User: The target is a polyketide cyclase/dehydrase/lipid transport protein from Actinomycetes.

Target sequence: MVSTVSYTVTRTSRVGVQQLFDEVVQEDVLPKVLHRYLLIPAVSHTEGNTGPWDVPGSVRTIRFTDGTSAREEVLEWESGRRFGYRVDHFSNALGPLATHAIGEWDFQPAPDGSGFHWTYTFYPRNRAAVPAVRLLVRLIWRGYMAKCADRCVELAERASAD

Starting minibinder: DDEEEEFKELLKQIREKLKKLAYDDDDDTNEFEMTAEMEADFIDEFKEYGGDSLKLLRSIFFKNQ

Predicted starting complex, target first:
Amino acid sequence: MVSTVSYTVTRTSRVGVQQLFDEVVQEDVLPKVLHRYLLIPAVSHTEGNTGPWDVPGSVRTIRFTDGTSAREEVLEWESGRRFGYRVDHFSNALGPLATHAIGEWDFQPAPDGSGFHWTYTFYPRNRAAVPAVRLLVRLIWRGYMAKCADRCVELAERASAD
Amino acid sequence: DDEEEEFKELLKQIREKLKKLAYDDDDDTNEFEMTAEMEADFIDEFKEYGGDSLKLLRSIFFKNQ
């Protein structure tokens, strides 16, 4: 059995839960919230959607500014409550390290607004990859997720103010 | 032993590379830190998992292509 490696980010916002959900899951959100972070290139755009983005089984390609890519598939969609997705087919250094990753967003009411829990789980390819993925997560991925989560809250709150 | 010293040198190189990337980032503050506790944990994991992990780790941070 190969151990998985996970990290969860939790944030709150003054906007309602449906609005926070809608901003986080909008089809063109990734370039707005996934900027360059340390070794991680920014997302340039997504393309190649096989279906509506709110339908489990829909697939798309994430294109990064350095020319690398990954495949993303919707696994779960419960409007206002939950969004689950799989990322795989990494064309960068993650390919040798992990078979895939699973992202899970859970949204809930909070005092004076709403919030979410966002868990990202890497599935290391083999035993030797486990410590490399753990180091990657501790040194890079945690901060990357924190920045993204902050931008998601900012995006939702800015949209509400308008 | 030679692998452990190679790993410690790799961690030093990783620290230097990530510090430079964090300093050059045009966002507000990027909070990169590799504490002594983290470094000790990485070294202990390396001893358990062996040299194949070193090759993979190098590919994450220093692969050119």
């Amino acid at each position: 059995m190969v151990s998985t490696v996970s990290y969860t980010v939790t944030r709150t916002s003054r906007v309602g839960v449906q609005q926070l959900f809608d901003e986080v899951v909008q089809e063109d959100v990734l370039p707005k919230v996934l900027h360059r972070y340390l070794l991680i290139p920014a997302v340039s755009h997504t393309e190649g959607n096989t279906g509506p983005w709110d339908v489990p089984g829909s697939v798309r390609t994430i294109r990064f500014t350095d020319g690398t890519s990954a495949r993303e598939e919707v696994l779960e969609w419960e409007s206002g409550r939950r969004f689950g997705y799989r990322v795989d087919h990494f064309s960068n250094a993650l390919g040798p390290l992990a078979t895939h990753a699973i992202g899970e967003w859970d949204f809930q009411p909070a005092p004076d607004g709403s919030g979410f829990h966002w868990t990202y789980t890497f599935y290391p390819r083999n035993r030797a990859a486990v410590p490399a993925v753990r180091l990657l997560v501790r040194l890079i991925w945690r901060g990357y997720m924190a920045k993204c989560a902050d931008r998601c809250v900012e995006l939702a709150e800015r949209a509400s103010a308008d | 032993d030679d692998e452990e010293e190679e790993f410690k040198e790799l961690l030093k190189q990783i620290r230097e590379k990530l510090k430079k990337l964090a300093y050059d980032d045009d966002d507000d503050t990027n909070e990169f830190e590799m504490t002594a506790e983290m470094e000790a944990d990485f070294i202990d994991e390396f001893k358990e998992y062996g040299g194949d992990s070193l090759k993979l780790l190098r590919s994450i941070f220093f692969k050119n292509q």

All structures and binding changes here are computed predictions, unconfirmed by measurement.

What's the verdict on F42E in the binder?

Expert: Unfavourable, with much weaker predicted binding. F42, in the binder's second helix, lies against target L135, R138 and L139. Glutamate forms a salt bridge with R138 but gives up the leucines, and binder F32 and M34 also lose target L139. The charge pair apparently cannot replace that nonpolar packing. The starting design remains the running best.

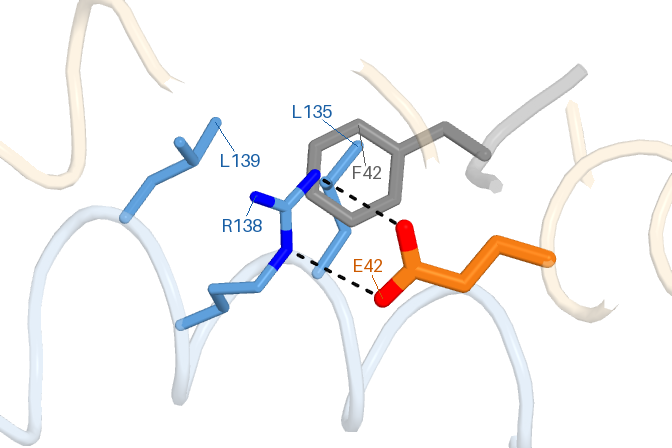
F42E beside target L135, R138 and L139, with the old side chain gray, the new one orange and target residues blue. The close-ups each come from a single predicted structure, whose polar contacts are dashed; the text counts only contacts that most of the models share.

User: With D27E, N30D, F42L and S53A together, is binding stronger or weaker?

Expert: Weaker, by prediction. In the binder's loop, E27 trades a salt bridge with target R151 for one with K147, and D30 loses target Y37. The smaller L42 only grazes target L135, while A53, in the third helix, lacks the hydroxyl that bonded to the backbone of target A128. Any of these could contribute, and none is kept.

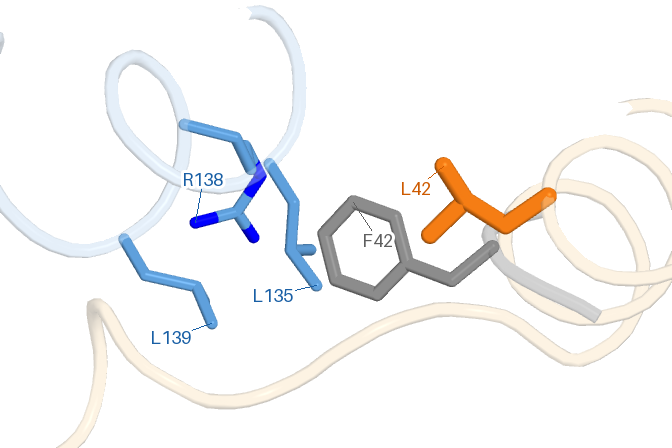
F42L with target L135, R138 and L139.

User: Should I expect D26S, F42T, E45T and Y49K to boost binding?

Expert: No, expect a large decline. Binder S26 loses a faint contact with target R36. T42 hydrogen-bonds to target R138 but leaves the neighbouring leucines, and T45 loses the salt bridge to target R134. K49 still reaches target R127 and P131, though it brings positive charge near an arginine. Lost packing and poorer charge matching are both plausible causes.

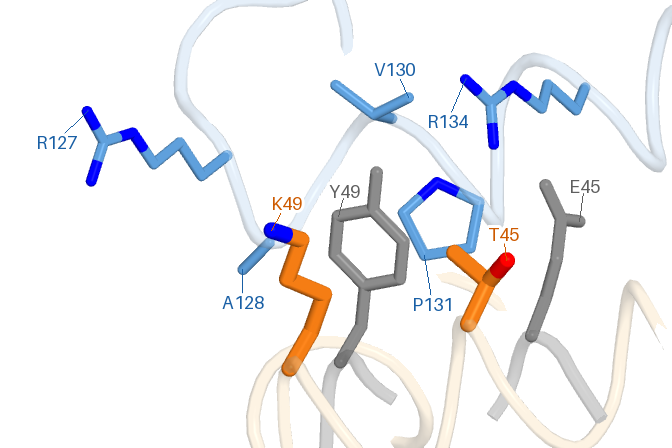
Y49K and E45T with target R127, P131 and R134.

User: What's the verdict on A22V, D25L, D41N and Y49I?

Expert: Unfavourable, with weaker modelled binding. In the binder's first helix, V22 brushes target L38 as alanine did, and L25 gains packing against target Y37 and L38. However, N41 loses the salt bridge to target R138, and I49 exchanges target R127 and V130 for A128. The blame cannot be assigned to one edit.

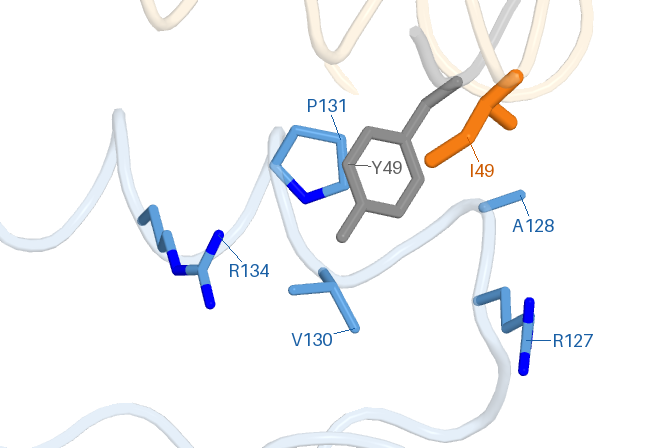
Y49I with target R127, A128, V130 and P131.

User: Is binding stronger or weaker with A22V alone?

Expert: Neither; it is predicted to be about equal. Either side chain only skims target L38, which suggests that the previous decline involves the other edits. The bridge from binder D41 to target R138 disappears here too, so it seems dispensable. The starting design is still the running best.

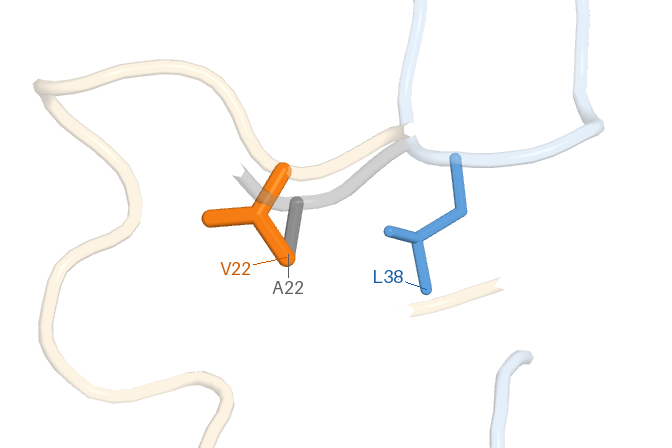
A22V beside target L38.

User: Should I expect M38E to boost binding?

Expert: Yes, a boost is predicted. Binder M38, in the second helix, rests against target R138. Glutamate preserves that contact and adds a salt bridge, while binder D41 loses its own. Elsewhere, binder F7 meets target L135, and binder E31 gains a backbone hydrogen bond with R138. Glutamate probably suits this spot because it can lie along the arginine and complement its charge. This design becomes the running best.

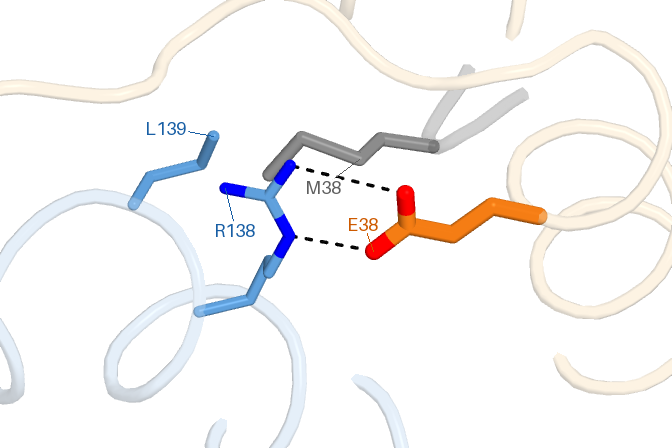
M38E with target R138 and L139.

User: What's the verdict on adding D28E?

Expert: Neutral. Predicted binding is essentially unchanged. Neither acid holds a lasting contact with the target from this loop position, so the extra length seems to offer nothing. The binder keeps D28.

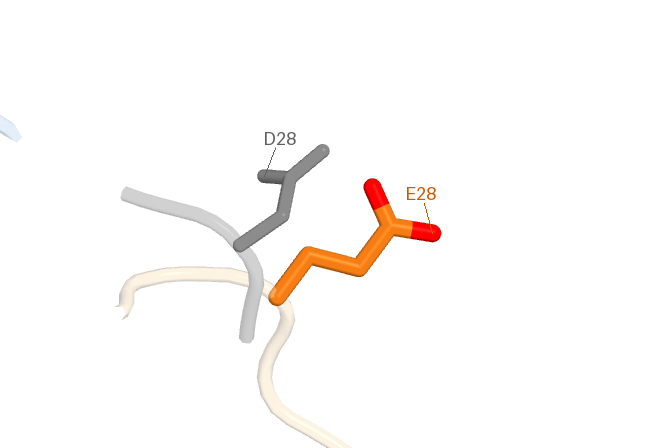
D28E, with no target residue close enough to draw.

User: Stronger or weaker with I14W, D25E, Y49L and L56M?

Expert: Much weaker, in the prediction. Binder W14 settles against target L135, where isoleucine only grazed L139, and E25 retains a salt bridge to target R36. L49 loses target A128, while M56 picks it up. Elsewhere, binder E38 stops packing against target R138, and binder F46 leaves target A132. These mixed changes don't readily explain so large a drop.

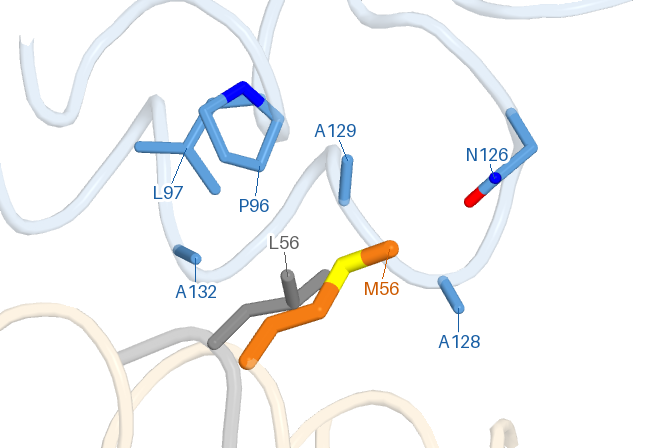
L56M with target L97, A128 and A129.

User: Should I expect a boost from L18V, F32M, S53Y and F61Y?

Expert: No, expect a steep decline. Binder L18 and F61 cover a hydrophobic patch formed by target L38, L39, L139 and I140; V18 makes only glancing contacts, and Y61 has no stable ones. M32 moves from target L38 to Y37, R138 and G143, and the bulky Y53 meets target P131, A132 and L135. The whole binder shifts, perhaps because these shapes no longer fit the original arrangement.

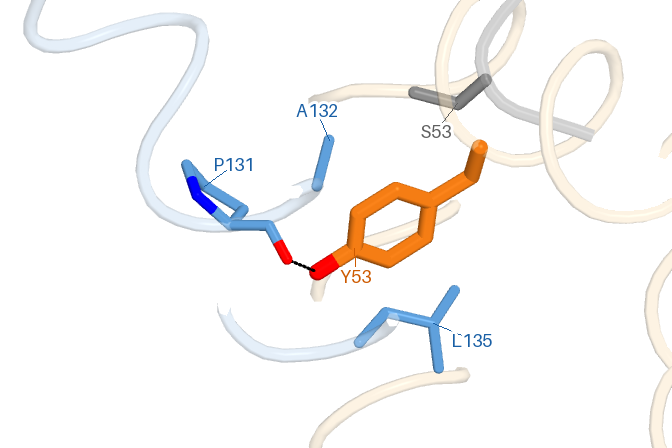
S53Y with target P131, A132 and L135, the old binder laid onto the new pose.

User: What's the verdict on F46W?

Expert: Unfavourable: computed binding weakens. From the binder's second helix, F46 nestles against target P131, A132 and L135, whereas tryptophan merely brushes P131. The larger ring probably cannot settle into the same space, so added hydrophobic bulk yields less contact.

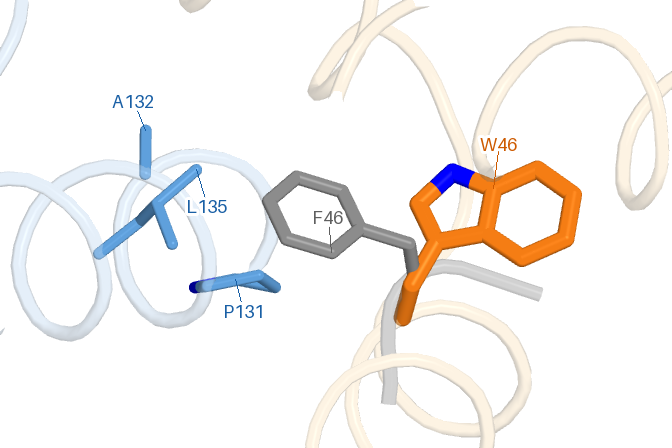
F46W with target P131, A132 and L135.

User: Pick the word for binding with S59I: stronger or weaker?

Expert: Neither; the prediction is about equal. This position in the binder's third helix hardly reaches target A93 with either side chain, so it seems too peripheral to reward a hydrophobic residue.

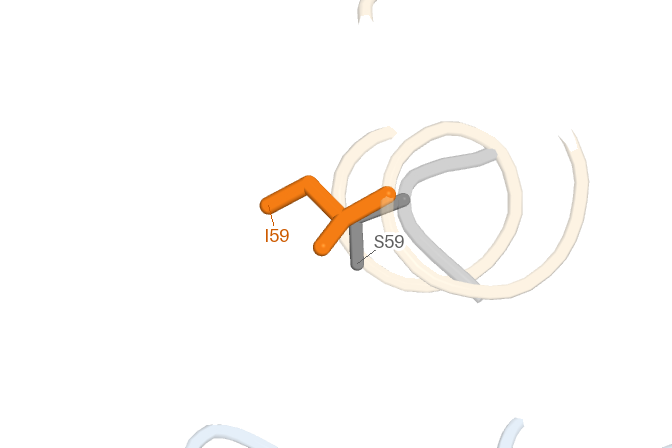
S59I, with no target residue near enough to show.

User: Should I expect F42H to boost binding?

Expert: No, expect a decline. In the running best, binder F42 spans target R134, L135 and R138, but histidine retains only L135. Together with F42E, this suggests a need for a large nonpolar ring that covers both the leucine and the arginine stems. M38E remains the only edit carried forward.

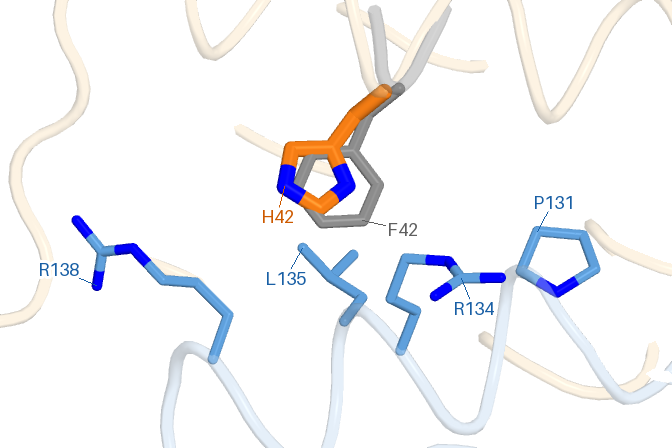
F42H with target R134, L135 and R138.

User: What's the verdict on D25H, D52N, I60Y and K63W?

Expert: Favourable: predicted binding improves. Binder H25 replaces a salt bridge to target R36 with hydrogen bonding and packing, while binder D27 takes over the charge pairing. In the third helix, Y60 keeps target L97 and L136, gives up A132 and extends to A93 and L94. N52 still only skims target A128, and position 63 still makes no lasting contact. H25 and Y60 look the likeliest contributors, but neither is tested alone. All four edits join the running best.

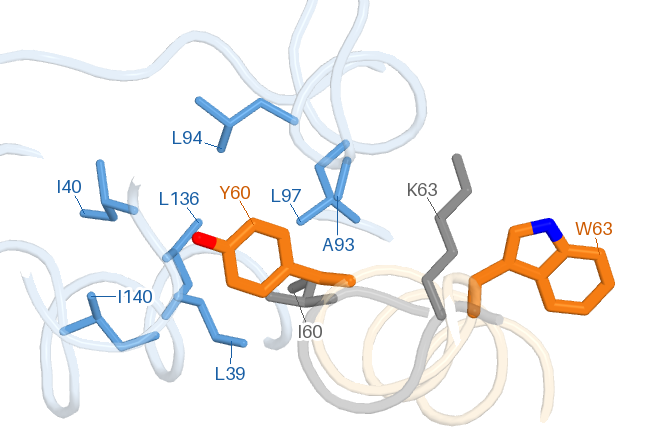
I60Y and K63W with target A93, L94, L97 and L136.

User: Is binding stronger or weaker with E31L?

Expert: Neither; modelled binding is about equal. Leucine forfeits this binder loop residue's salt bridge with target R138 but preserves the backbone hydrogen bond. The charge may be redundant because binder E38 already pairs with that arginine. The edit is not kept.

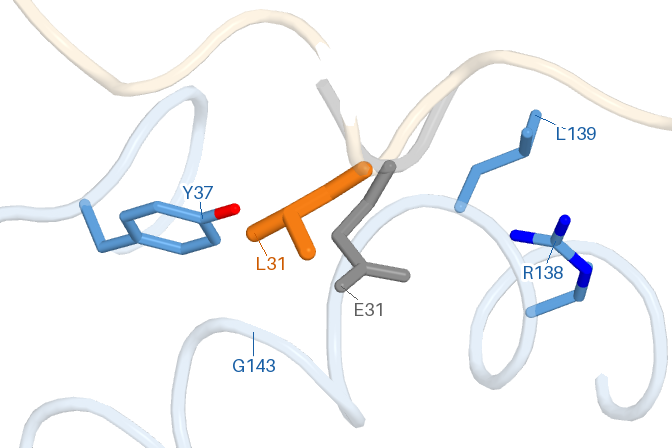
E31L with target Y37, R138 and L139.

User: Should I expect E45Q to boost binding?

Expert: No, expect no real change. Binder E45 touches target P131 and forms a salt bridge with R134; glutamine hydrogen-bonds to R134 instead. A neutral polar partner appears sufficient here, though the running best retains E45.

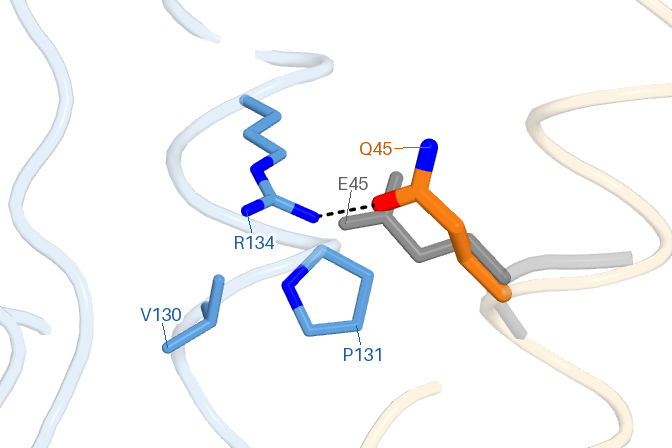
E45Q with target V130, P131 and R134.

User: What's the verdict on L21I?

Expert: Neutral, with predicted binding about the same. Both isomers reach target L38 and L39 from the binder's first helix, suggesting some freedom in shape. Binder H25 loses its hydrogen bonds to target R36, as it does with E31L, so those bonds may matter little. L21 stays.

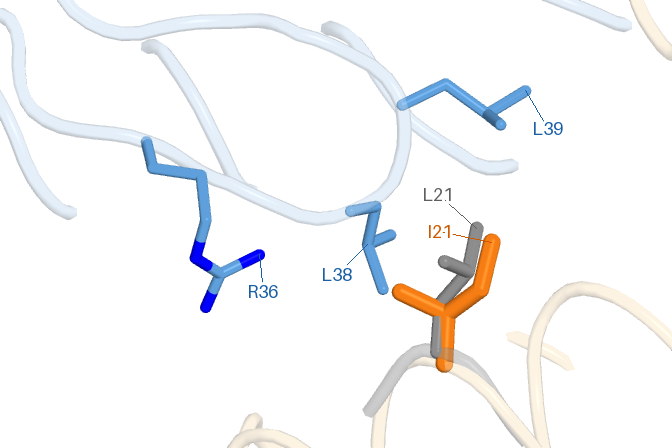
L21I with target R36, L38 and L39.

User: Stronger or weaker with F7M, E38Y, E45K and L56G?

Expert: Far weaker, by prediction. This design has no reliably modelled placement, so only the old contacts offer clues. The edits remove the acids paired with target R138 and R134, the ring against target L135, and the leucine covering target L97, A128 and A129. Lysine may also repel R134, and glycine may loosen the binder's third helix.

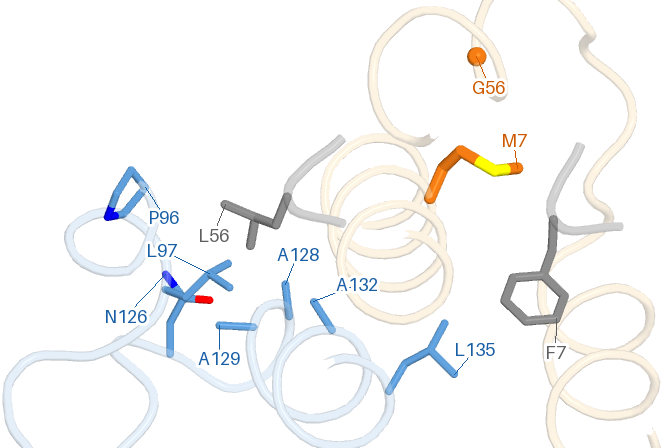
L56G and F7M with target L97, A128, A129 and L135, the variant laid onto the earlier design's pose.

User: Should I expect F7D, F46D, Y49F and S53M to boost binding?

Expert: No, expect a large decline. Binder D7 loses target L135, D46 keeps target P131 but loses A132, and F49 leaves target A128. M53 lies against target P131 and A132 without serine's hydrogen bond, and the binder shifts position. Placing acids on a nonpolar surface is a plausible cost, although the edits' effects cannot be separated.

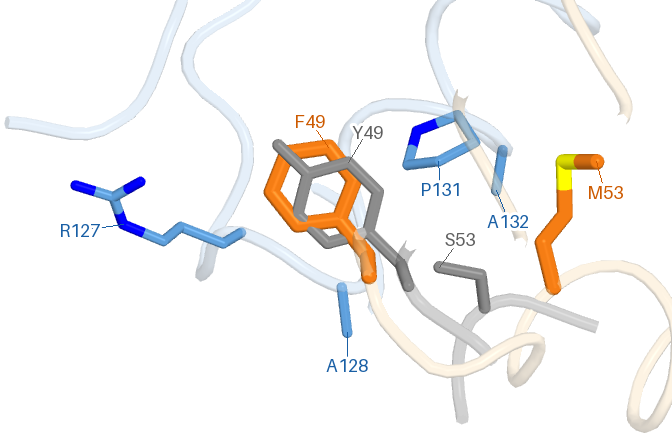
Y49F and S53M with target R127, A128, P131 and A132.

User: Which design is best overall?

Expert: The one carrying D25H, M38E, D52N, I60Y and K63W. It is predicted to bind far better than the start, with a confidently modelled interface.

Its sequence: DDEEEEFKELLKQIREKLKKLAYDHDDDTNEFEMTAEEEADFIDEFKEYGGNSLKLLRSYFFWNQ

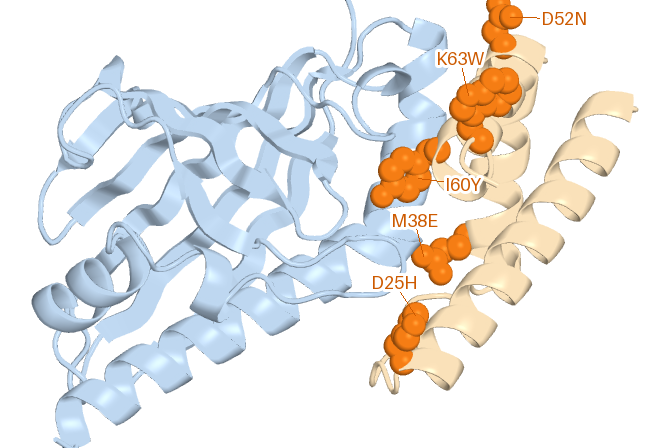
The final complex, with the target pale blue, the binder pale orange and side chains that differ from the start as orange spheres.

User: What does this target want from a binder?

Expert: The predictions favour a well-fitted hydrophobic core bordered by partners for the target's arginines. Single edits give the clearest evidence: phenylalanine at binder positions 42 and 46, against the target helix from P131 to R138, and glutamate at binder position 38, beside target R138. Binder position 45 accepts glutamate or glutamine opposite target R134, and position 21 accepts leucine or isoleucine against target L38 and L39.

Combined edits lend more tentative support to binder L18 and F61 against target L39 and I140, binder F7 against target L135, and binder L56 and Y60 around target L97. They also favour binder H25 and D27 near target R36, with binder Y49 and the small, hydrogen-bonding S53 beside target A128.

The predictions argue against polar replacements at binder position 42, tryptophan at 46, and sacrificing core packing for a salt bridge. The edits tried at peripheral binder positions 22, 28 and 59 bring no predicted gain.